# Shaping a minibinder against a MarR/EmrR family regulator

The target is a bacterial transcriptional regulator of the MarR/EmrR family. Its binding site combines an exposed strand edge with neighboring helices that carry both hydrophobic and charged side chains.

Target sequence: MTGAAFDEVIHAPNRLQICSMLAAVDSMEFSVVREALGVSDSVLSKHVKVLQEAQYASVTKVRRRAWLALTPTGRKALAGHIGELRRIVKQAEADR

Starting binder, 93 residues: MEEELENLKFRYIDSERFKKDGGFYLIARFRSKNGEEGSVKFRSDSPEKFEILVAAVIFLLDLFRATKDLEDIEKVLEKREKFLEKFLKKKKK

The two are predicted to dock like this:
Amino acid sequence: MTGAAFDEVIHAPNRLQICSMLAAVDSMEFSVVREALGVSDSVLSKHVKVLQEAQYASVTKVRRRAWLALTPTGRKALAGHIGELRRIVKQAEADR
Amino acid sequence: MEEELENLKFRYIDSERFKKDGGFYLIARFRSKNGEEGSVKFRSDSPEKFEILVAAVIFLLDLFRATKDLEDIEKVLEKREKFLEKFLKKKKK
Repeated sequence: MTGAAFDEVIHAPNRLQICSMLAAVDSMEFSVVREALGVSDSVLSKHVKVLQEAQYASVTKVRRRAWLALTPTGRKALAGHIGELRRIVKQAEADR
Repeated sequence: MEEELENLKFRYIDSERFKKDGGFYLIARFRSKNGEEGSVKFRSDSPEKFEILVAAVIFLLDLFRATKDLEDIEKVLEKREKFLEKFLKKKKK
């Protein structure tokens, strides 16, 4: 609850999309996330590093392929952030 | 209004299921429009949860596509149904 409001780490456009994709699964290969975003390896790696530093995401390498996953902390932070975004959108729609 | 904005980004290829630690896992393979392959792993304590997890991923992919083209949403929904059908086709043995 506390700190479940707007999260600047998650809110960056690419990172919001990354977190949203990872939240729906156990893990997802780096290549799937990269292609979904339409960005380069280096751009995705930079965002993943930011998420790792926040303890929101983890990277596991299996047979030379990187797998991305949200941590439990990351899943909670995303849920809180999405809740706040929904409140903002609902308020904007009510305002016209 | 680029036709590239209308393209579906991922196509389902196949999946493999396995059981580990009392949980069910499914690894689904996808191919992007550029030919890149990648996988997504789902985990559930019961087979019924796969439907929800798969639908969530398909919804996220639809959301990406929804920011680009409404016509692509219909295509993604059709693929979502086929994707869910494959998971739900756990033919009793």

All structures and binding outcomes here are computed, not measured in a laboratory.

At the start, the binder's third strand pairs with the target's backbone at D26, S27 and E29, while its second helix rests against target Q17, M21 and V25. Each mutant is built on the current lead, meaning the best design so far, and compared with it. Residues belong to the binder unless marked as the target's.

## The binder's sheet and nearby loops

V40T changes a third-strand valine that nestles against target V25, M28 and V32. For this mutant, predicted binding strength shrinks sharply. No reliable bound arrangement emerges. Threonine is close to valine in size, so the likely problem is placing a hydroxyl in a hydrophobic patch.

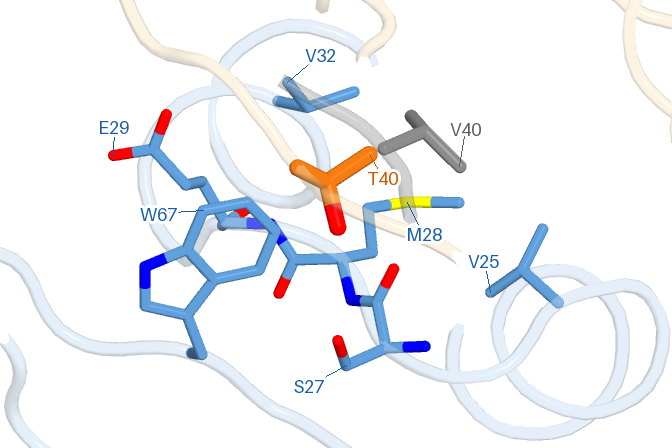
V40T overlaid on the earlier pose, with the old side chain gray, the new one orange, and target residues including V25, M28 and V32 blue. Only one of the repeated predictions is pictured each time, with dashes for its possible hydrogen bonds; only those that persist from model to model count as bonds in the text.

R43Y replaces a third-strand arginine lying against target D26. After this substitution, the binder is predicted to bind far more loosely. Its placement becomes uncertain, perhaps because the acidic aspartate favors a positive neighbor.

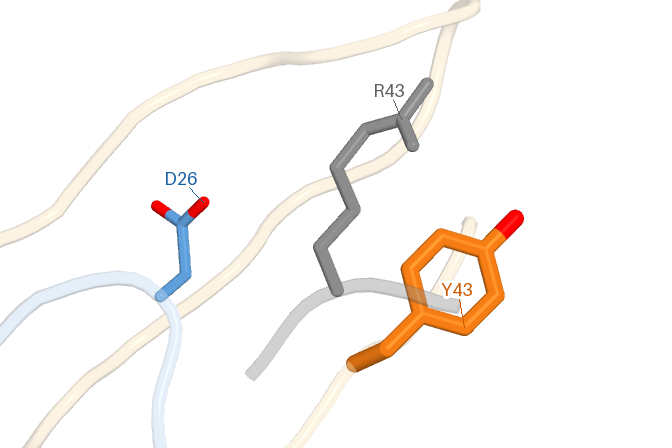
R43Y overlaid on the earlier pose, beside target D26.

R11L alters a first-strand arginine with no lasting target contact. The predicted effect is strongly unfavorable for binding. No dependable complex is found, and the contacts do not explain why.

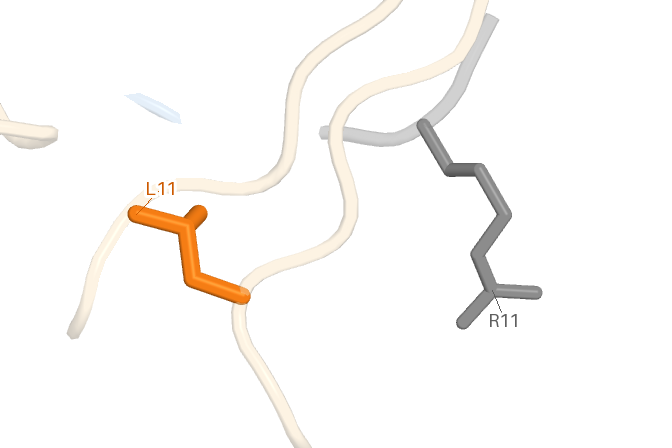
R11L overlaid on the earlier pose, with no target residue close enough to draw.

N34K+E36V+L70I changes loop residue N34, which grazes target E35; third-strand E36, which touches target S31 and forms a salt bridge with target R34; and third-helix L70, which has no steady partner. Predicted affinity increases, and this mutant becomes the current lead. V36 now packs against target E35, S32 gains a hydrogen bond to it, and K34 still only grazes it. I70 makes no lasting contact. Less negative charge near that glutamate may outweigh the lost salt bridge, though no substitution can be credited alone.

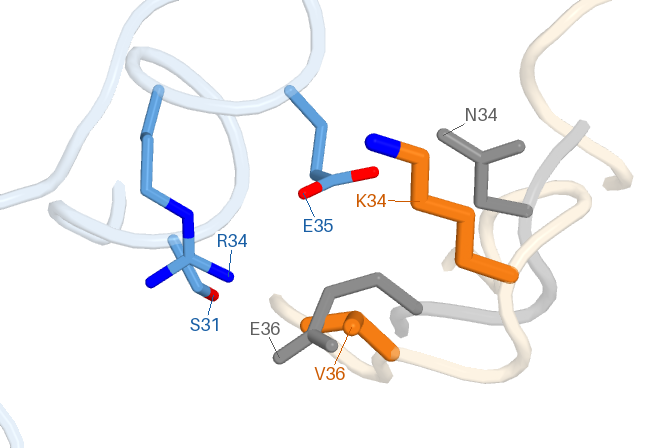
E36V and N34K near target S31, R34 and E35.

K9R+K41Q+F42Y+K68L spans loops and the third strand. K9 hydrogen-bonds to the backbone of target E35, and K41 pairs with the backbone of target D26 and S27 while salt-bridging the aspartate. F42 leans on target V25, and K68 skims target L37. Computed binding strength falls steeply. R9, Q41 and Y42 keep their partners, but the salt bridge becomes a hydrogen bond, and L68 has no steady contact. The lost charge pair is one plausible cause.

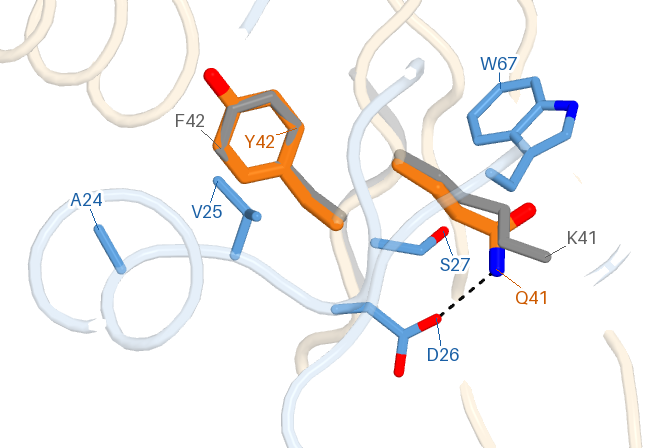
K41Q and F42Y near target V25, D26 and S27.

S32K+V36R+E37H+S39N alters the sheet, where S32 and V36 meet target E35, E37 makes a backbone hydrogen bond to target S31, and S39 bonds to target E29 and touches target W67. Afterward, the binder is expected to hold on much more weakly. Its position is unresolved. Larger side chains may crowd the strand pairing, but their effects cannot be separated.

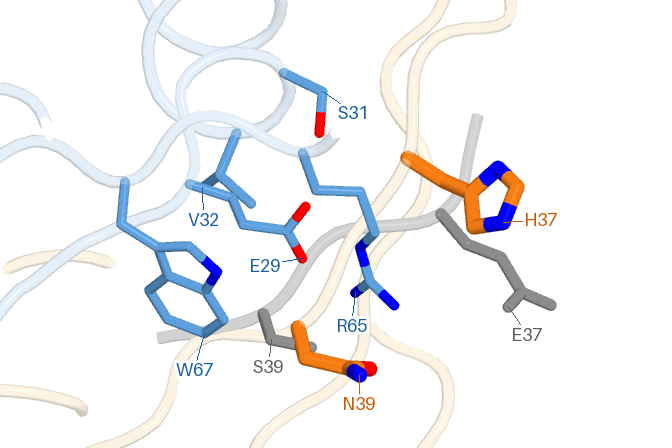
S39N and E37H overlaid on the earlier pose, near target E29, S31 and W67.

V36L+E37N+L60I+L77R revisits V36 and E37, beside target E35 and S31 respectively. It also changes second-helix L60, which brushes target S20, M21 and A24, and third-helix L77, which lacks a steady contact. The modelled effect on binding is highly unfavorable. With no trustworthy complex to inspect, the cause stays open.

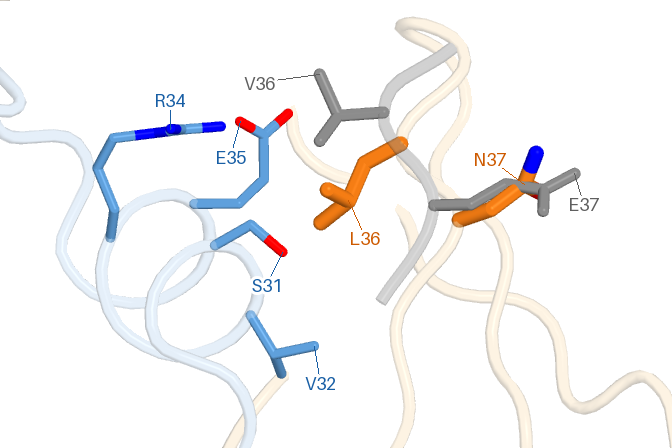
V36L and E37N near target S31, V32, R34 and E35.

K9Y replaces the loop lysine that hydrogen-bonds to the backbone of target E35. Predicted affinity rises, and the substitution joins the current lead. Y9 both hydrogen-bonds to and packs against that glutamate. Elsewhere, R65 gains hydrogen bonds to the backbone of target E35 and A36, while S39 loses a side-chain bond to target E29. The ring probably offers a broader contact surface while keeping a polar tip.

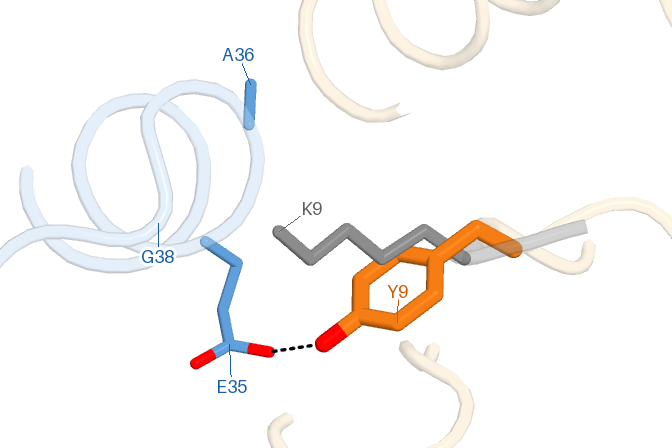
K9Y near target E35, A36 and G38.

## Around the paired strands

Y9N+G38Y+K41R changes that tyrosine on target E35, the third-strand glycine skimming target E29, S31 and V32, and the lysine paired with target D26 and S27. For this mutant, expected binding strength shrinks greatly. No clear binding mode remains. A ring in place of glycine could obstruct the pairing, although the other substitutions may contribute.

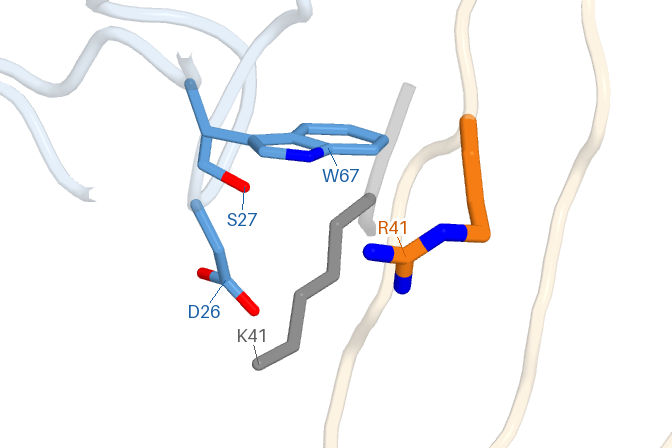
K41R near target D26, S27 and W67.

K34R+V40N+V57D+L61I changes K34, on the fringe of target E35, and V40, against target V25 and M28. In the second helix, V57 touches target V25, and L61 covers target M21, M28, V32 and A36. After these substitutions, the binder is predicted to bind far more loosely. It has no convincing placement, plausibly because asparagine and aspartate are costly to bury against hydrophobic side chains.

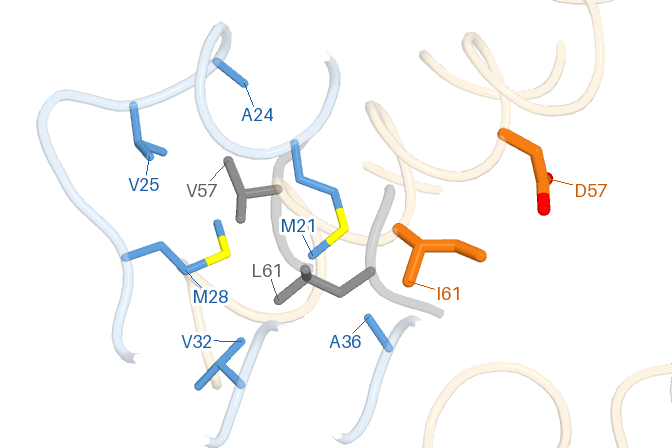
L61I and V57D near target M21, V25, M28 and V32.

G38S adds a small side chain where glycine lightly meets target E29, S31 and V32. The computed effect is severely unfavorable for binding. The complex is poorly defined, as with the mutant containing G38Y, suggesting that there is little room here for any side chain.

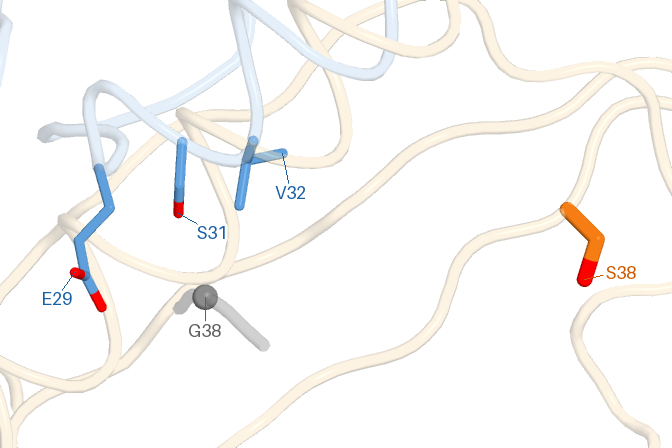
G38S overlaid on the earlier pose, near target E29, S31 and V32.

Y9E replaces the tyrosine that packs against and hydrogen-bonds to target E35. Predicted affinity decreases relative to the current lead. E9 puts a negative charge close to that glutamate, so repulsion probably compounds the loss of the ring.

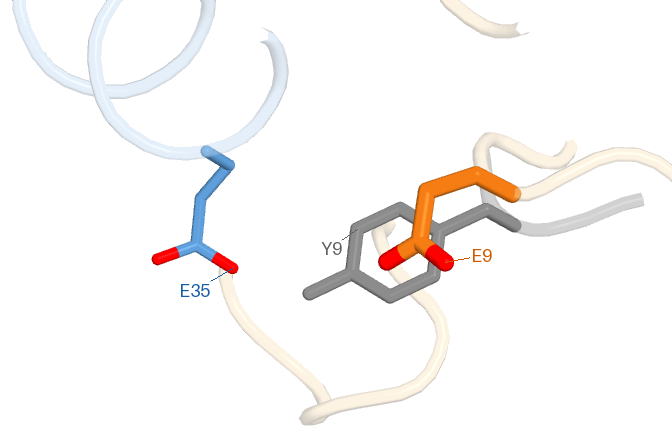
Y9E beside target E35.

## The binder's helical face

K34E+F64Y+R65M changes K34, which grazes target E35, along with the second helix. There, F64 lies against target Q17, S20 and M21, and R65 bonds to the backbone of target E35 and A36. Modelled binding strength drops sharply. No reliable arrangement is found. Extra negative charge near target E35 could be responsible, as could the added hydroxyl or the loss of arginine's hydrogen-bond donors.

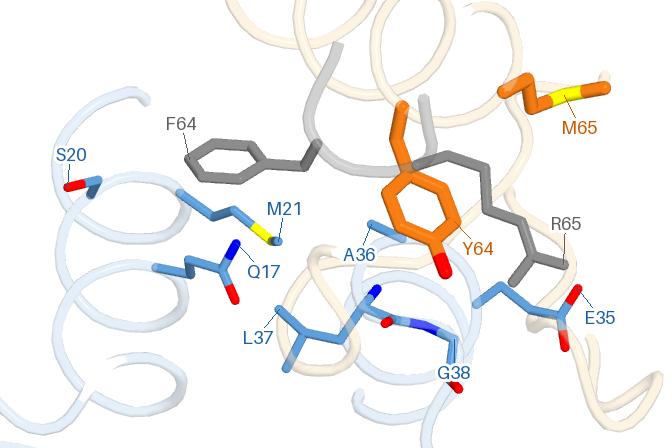
F64Y and R65M overlaid on the earlier pose, near target Q17, M21, E35 and A36.

F64I changes only the phenylalanine against target Q17, S20 and M21. After F64I, the binder is predicted to bind more tightly, and this becomes the current lead. I64 keeps the contacts with target Q17 and M21 but leaves target S20. A compact hydrophobic side chain may fit this spot better than a ring.

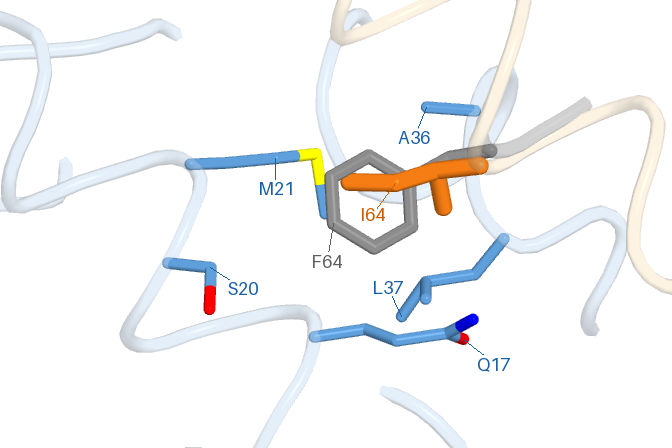
F64I near target Q17, S20 and M21.

K34A+V40L+V57R alters K34 near target E35, V40 against target V25, M28 and V32, and V57 against target V25. The predicted effect is very unfavorable for binding. The binder cannot be placed with confidence. Extra bulk at position 40 or a buried charge at 57 could each disturb the hydrophobic patch.

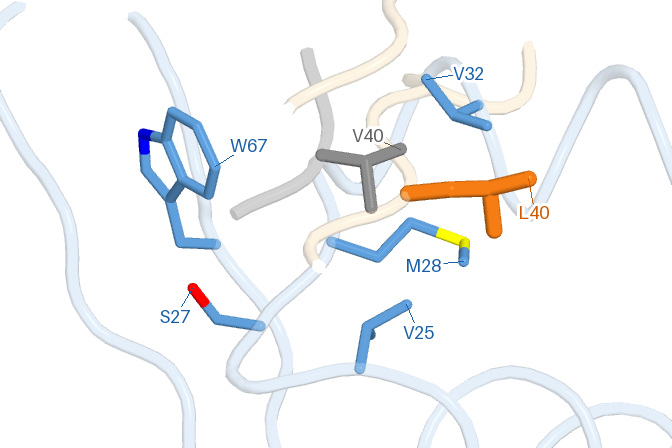
V40L overlaid on the earlier pose, near target V25, M28 and V32.

R65H replaces the arginine that bonds to the backbone of target E35 and A36 and rests against the alanine. Predicted affinity roughly matches that of the current lead, which keeps its arginine. H65 reproduces these contacts, while R43 loses its packing against target D26. Arginine's length and full charge therefore seem dispensable at position 65.

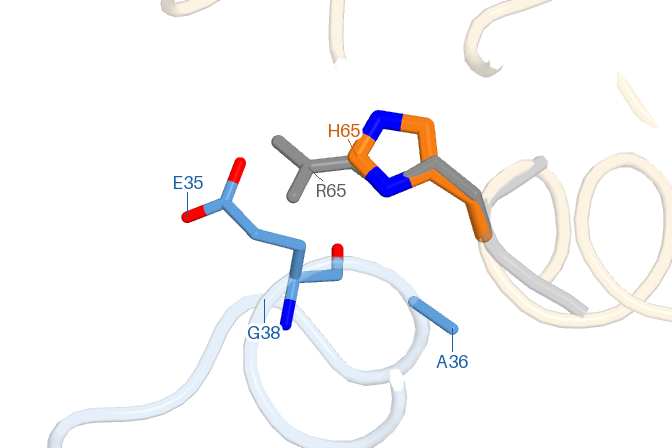
R65H near target E35, A36 and G38.

R65F changes the same arginine at target E35 and A36. For this mutant, computed binding strength shrinks drastically. No credible complex emerges. Unlike arginine and histidine, phenylalanine has no side-chain hydrogen-bond donor, which the target's backbone probably needs here.

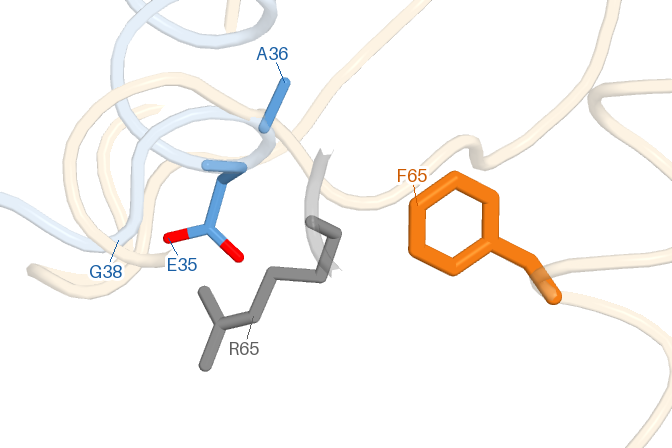
R65F overlaid on the earlier pose, near target E35, A36 and G38.

F42V+R65H+T67A+E74L changes F42 against target V25, R65 at target E35 and A36, loop residue T67, which hydrogen-bonds to target Q17, and third-helix E74, which has no steady partner. After these substitutions, the binder is expected to bind more tightly, and all are kept. L74 packs against target I82 and L85, I70 settles onto target H11 and L16, and I64 gains a backbone hydrogen bond to target Q17. H65 bonds to and rests against target A36.

Other contacts loosen: V42 only brushes target V25 and D26, and A67 skims target Q17. V40, R43 and V57 lose their packing against target V32, D26 and V25, respectively. New hydrophobic contact along the third helix plausibly outweighs these losses. R65H alone is predicted to be about neutral, and the other contributions cannot be separated.

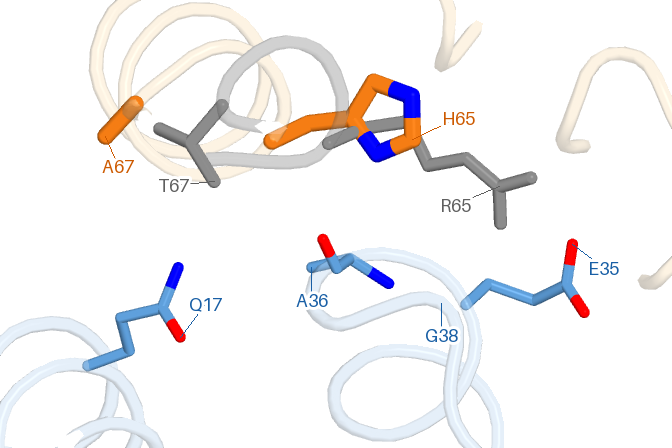
R65H and T67A near target Q17, E35 and A36.

## The interface as a whole

This last mutant is the best design overall and is predicted to bind far better than the start. It carries K9Y+N34K+E36V+F42V+F64I+R65H+T67A+L70I+E74L, and its interface is modelled with confidence.

Final sequence: MEEELENLYFRYIDSERFKKDGGFYLIARFRSKKGVEGSVKVRSDSPEKFEILVAAVIFLLDLIHAAKDIEDILKVLEKREKFLEKFLKKKKK

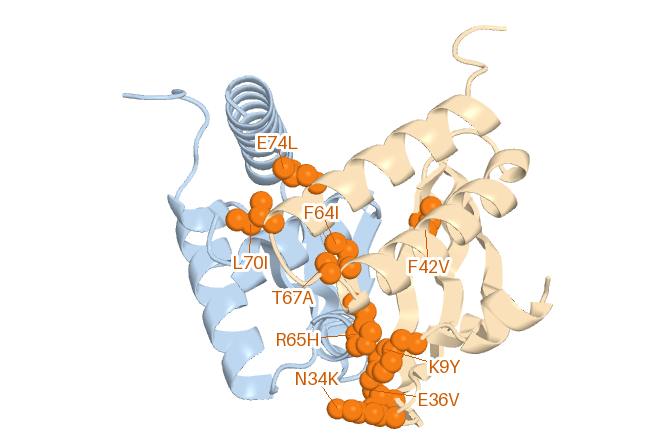
The final complex, with the target pale blue, the binder pale orange, and side chains that differ from the start as orange spheres.

The predictions favor a binder that pairs a strand with target D26 to E29, using S39 and K41, with a salt bridge from the lysine, glycine at 38 and valine at 40. Around target E35, they favor tyrosine at 9, supported by F10, S32 and V36, and a hydrogen-bond donor such as histidine or arginine at 65.

On the helices, the predictions favor aliphatic side chains: L61 and I64 over target M21, and I70, I73, L74 and L77 across the surface that includes target L16, I82 and L85. R80 adds a hydrogen bond to the backbone of target A24, and E81 a salt bridge with target R86, though neither is tested by substitution.

The predictions argue against polar groups in the patch around target V25 and M28, negative charge beside target E35, a side chain at 38, and a purely hydrophobic residue at 65. They also favor keeping R11 and R43, although the final contacts do not explain their value.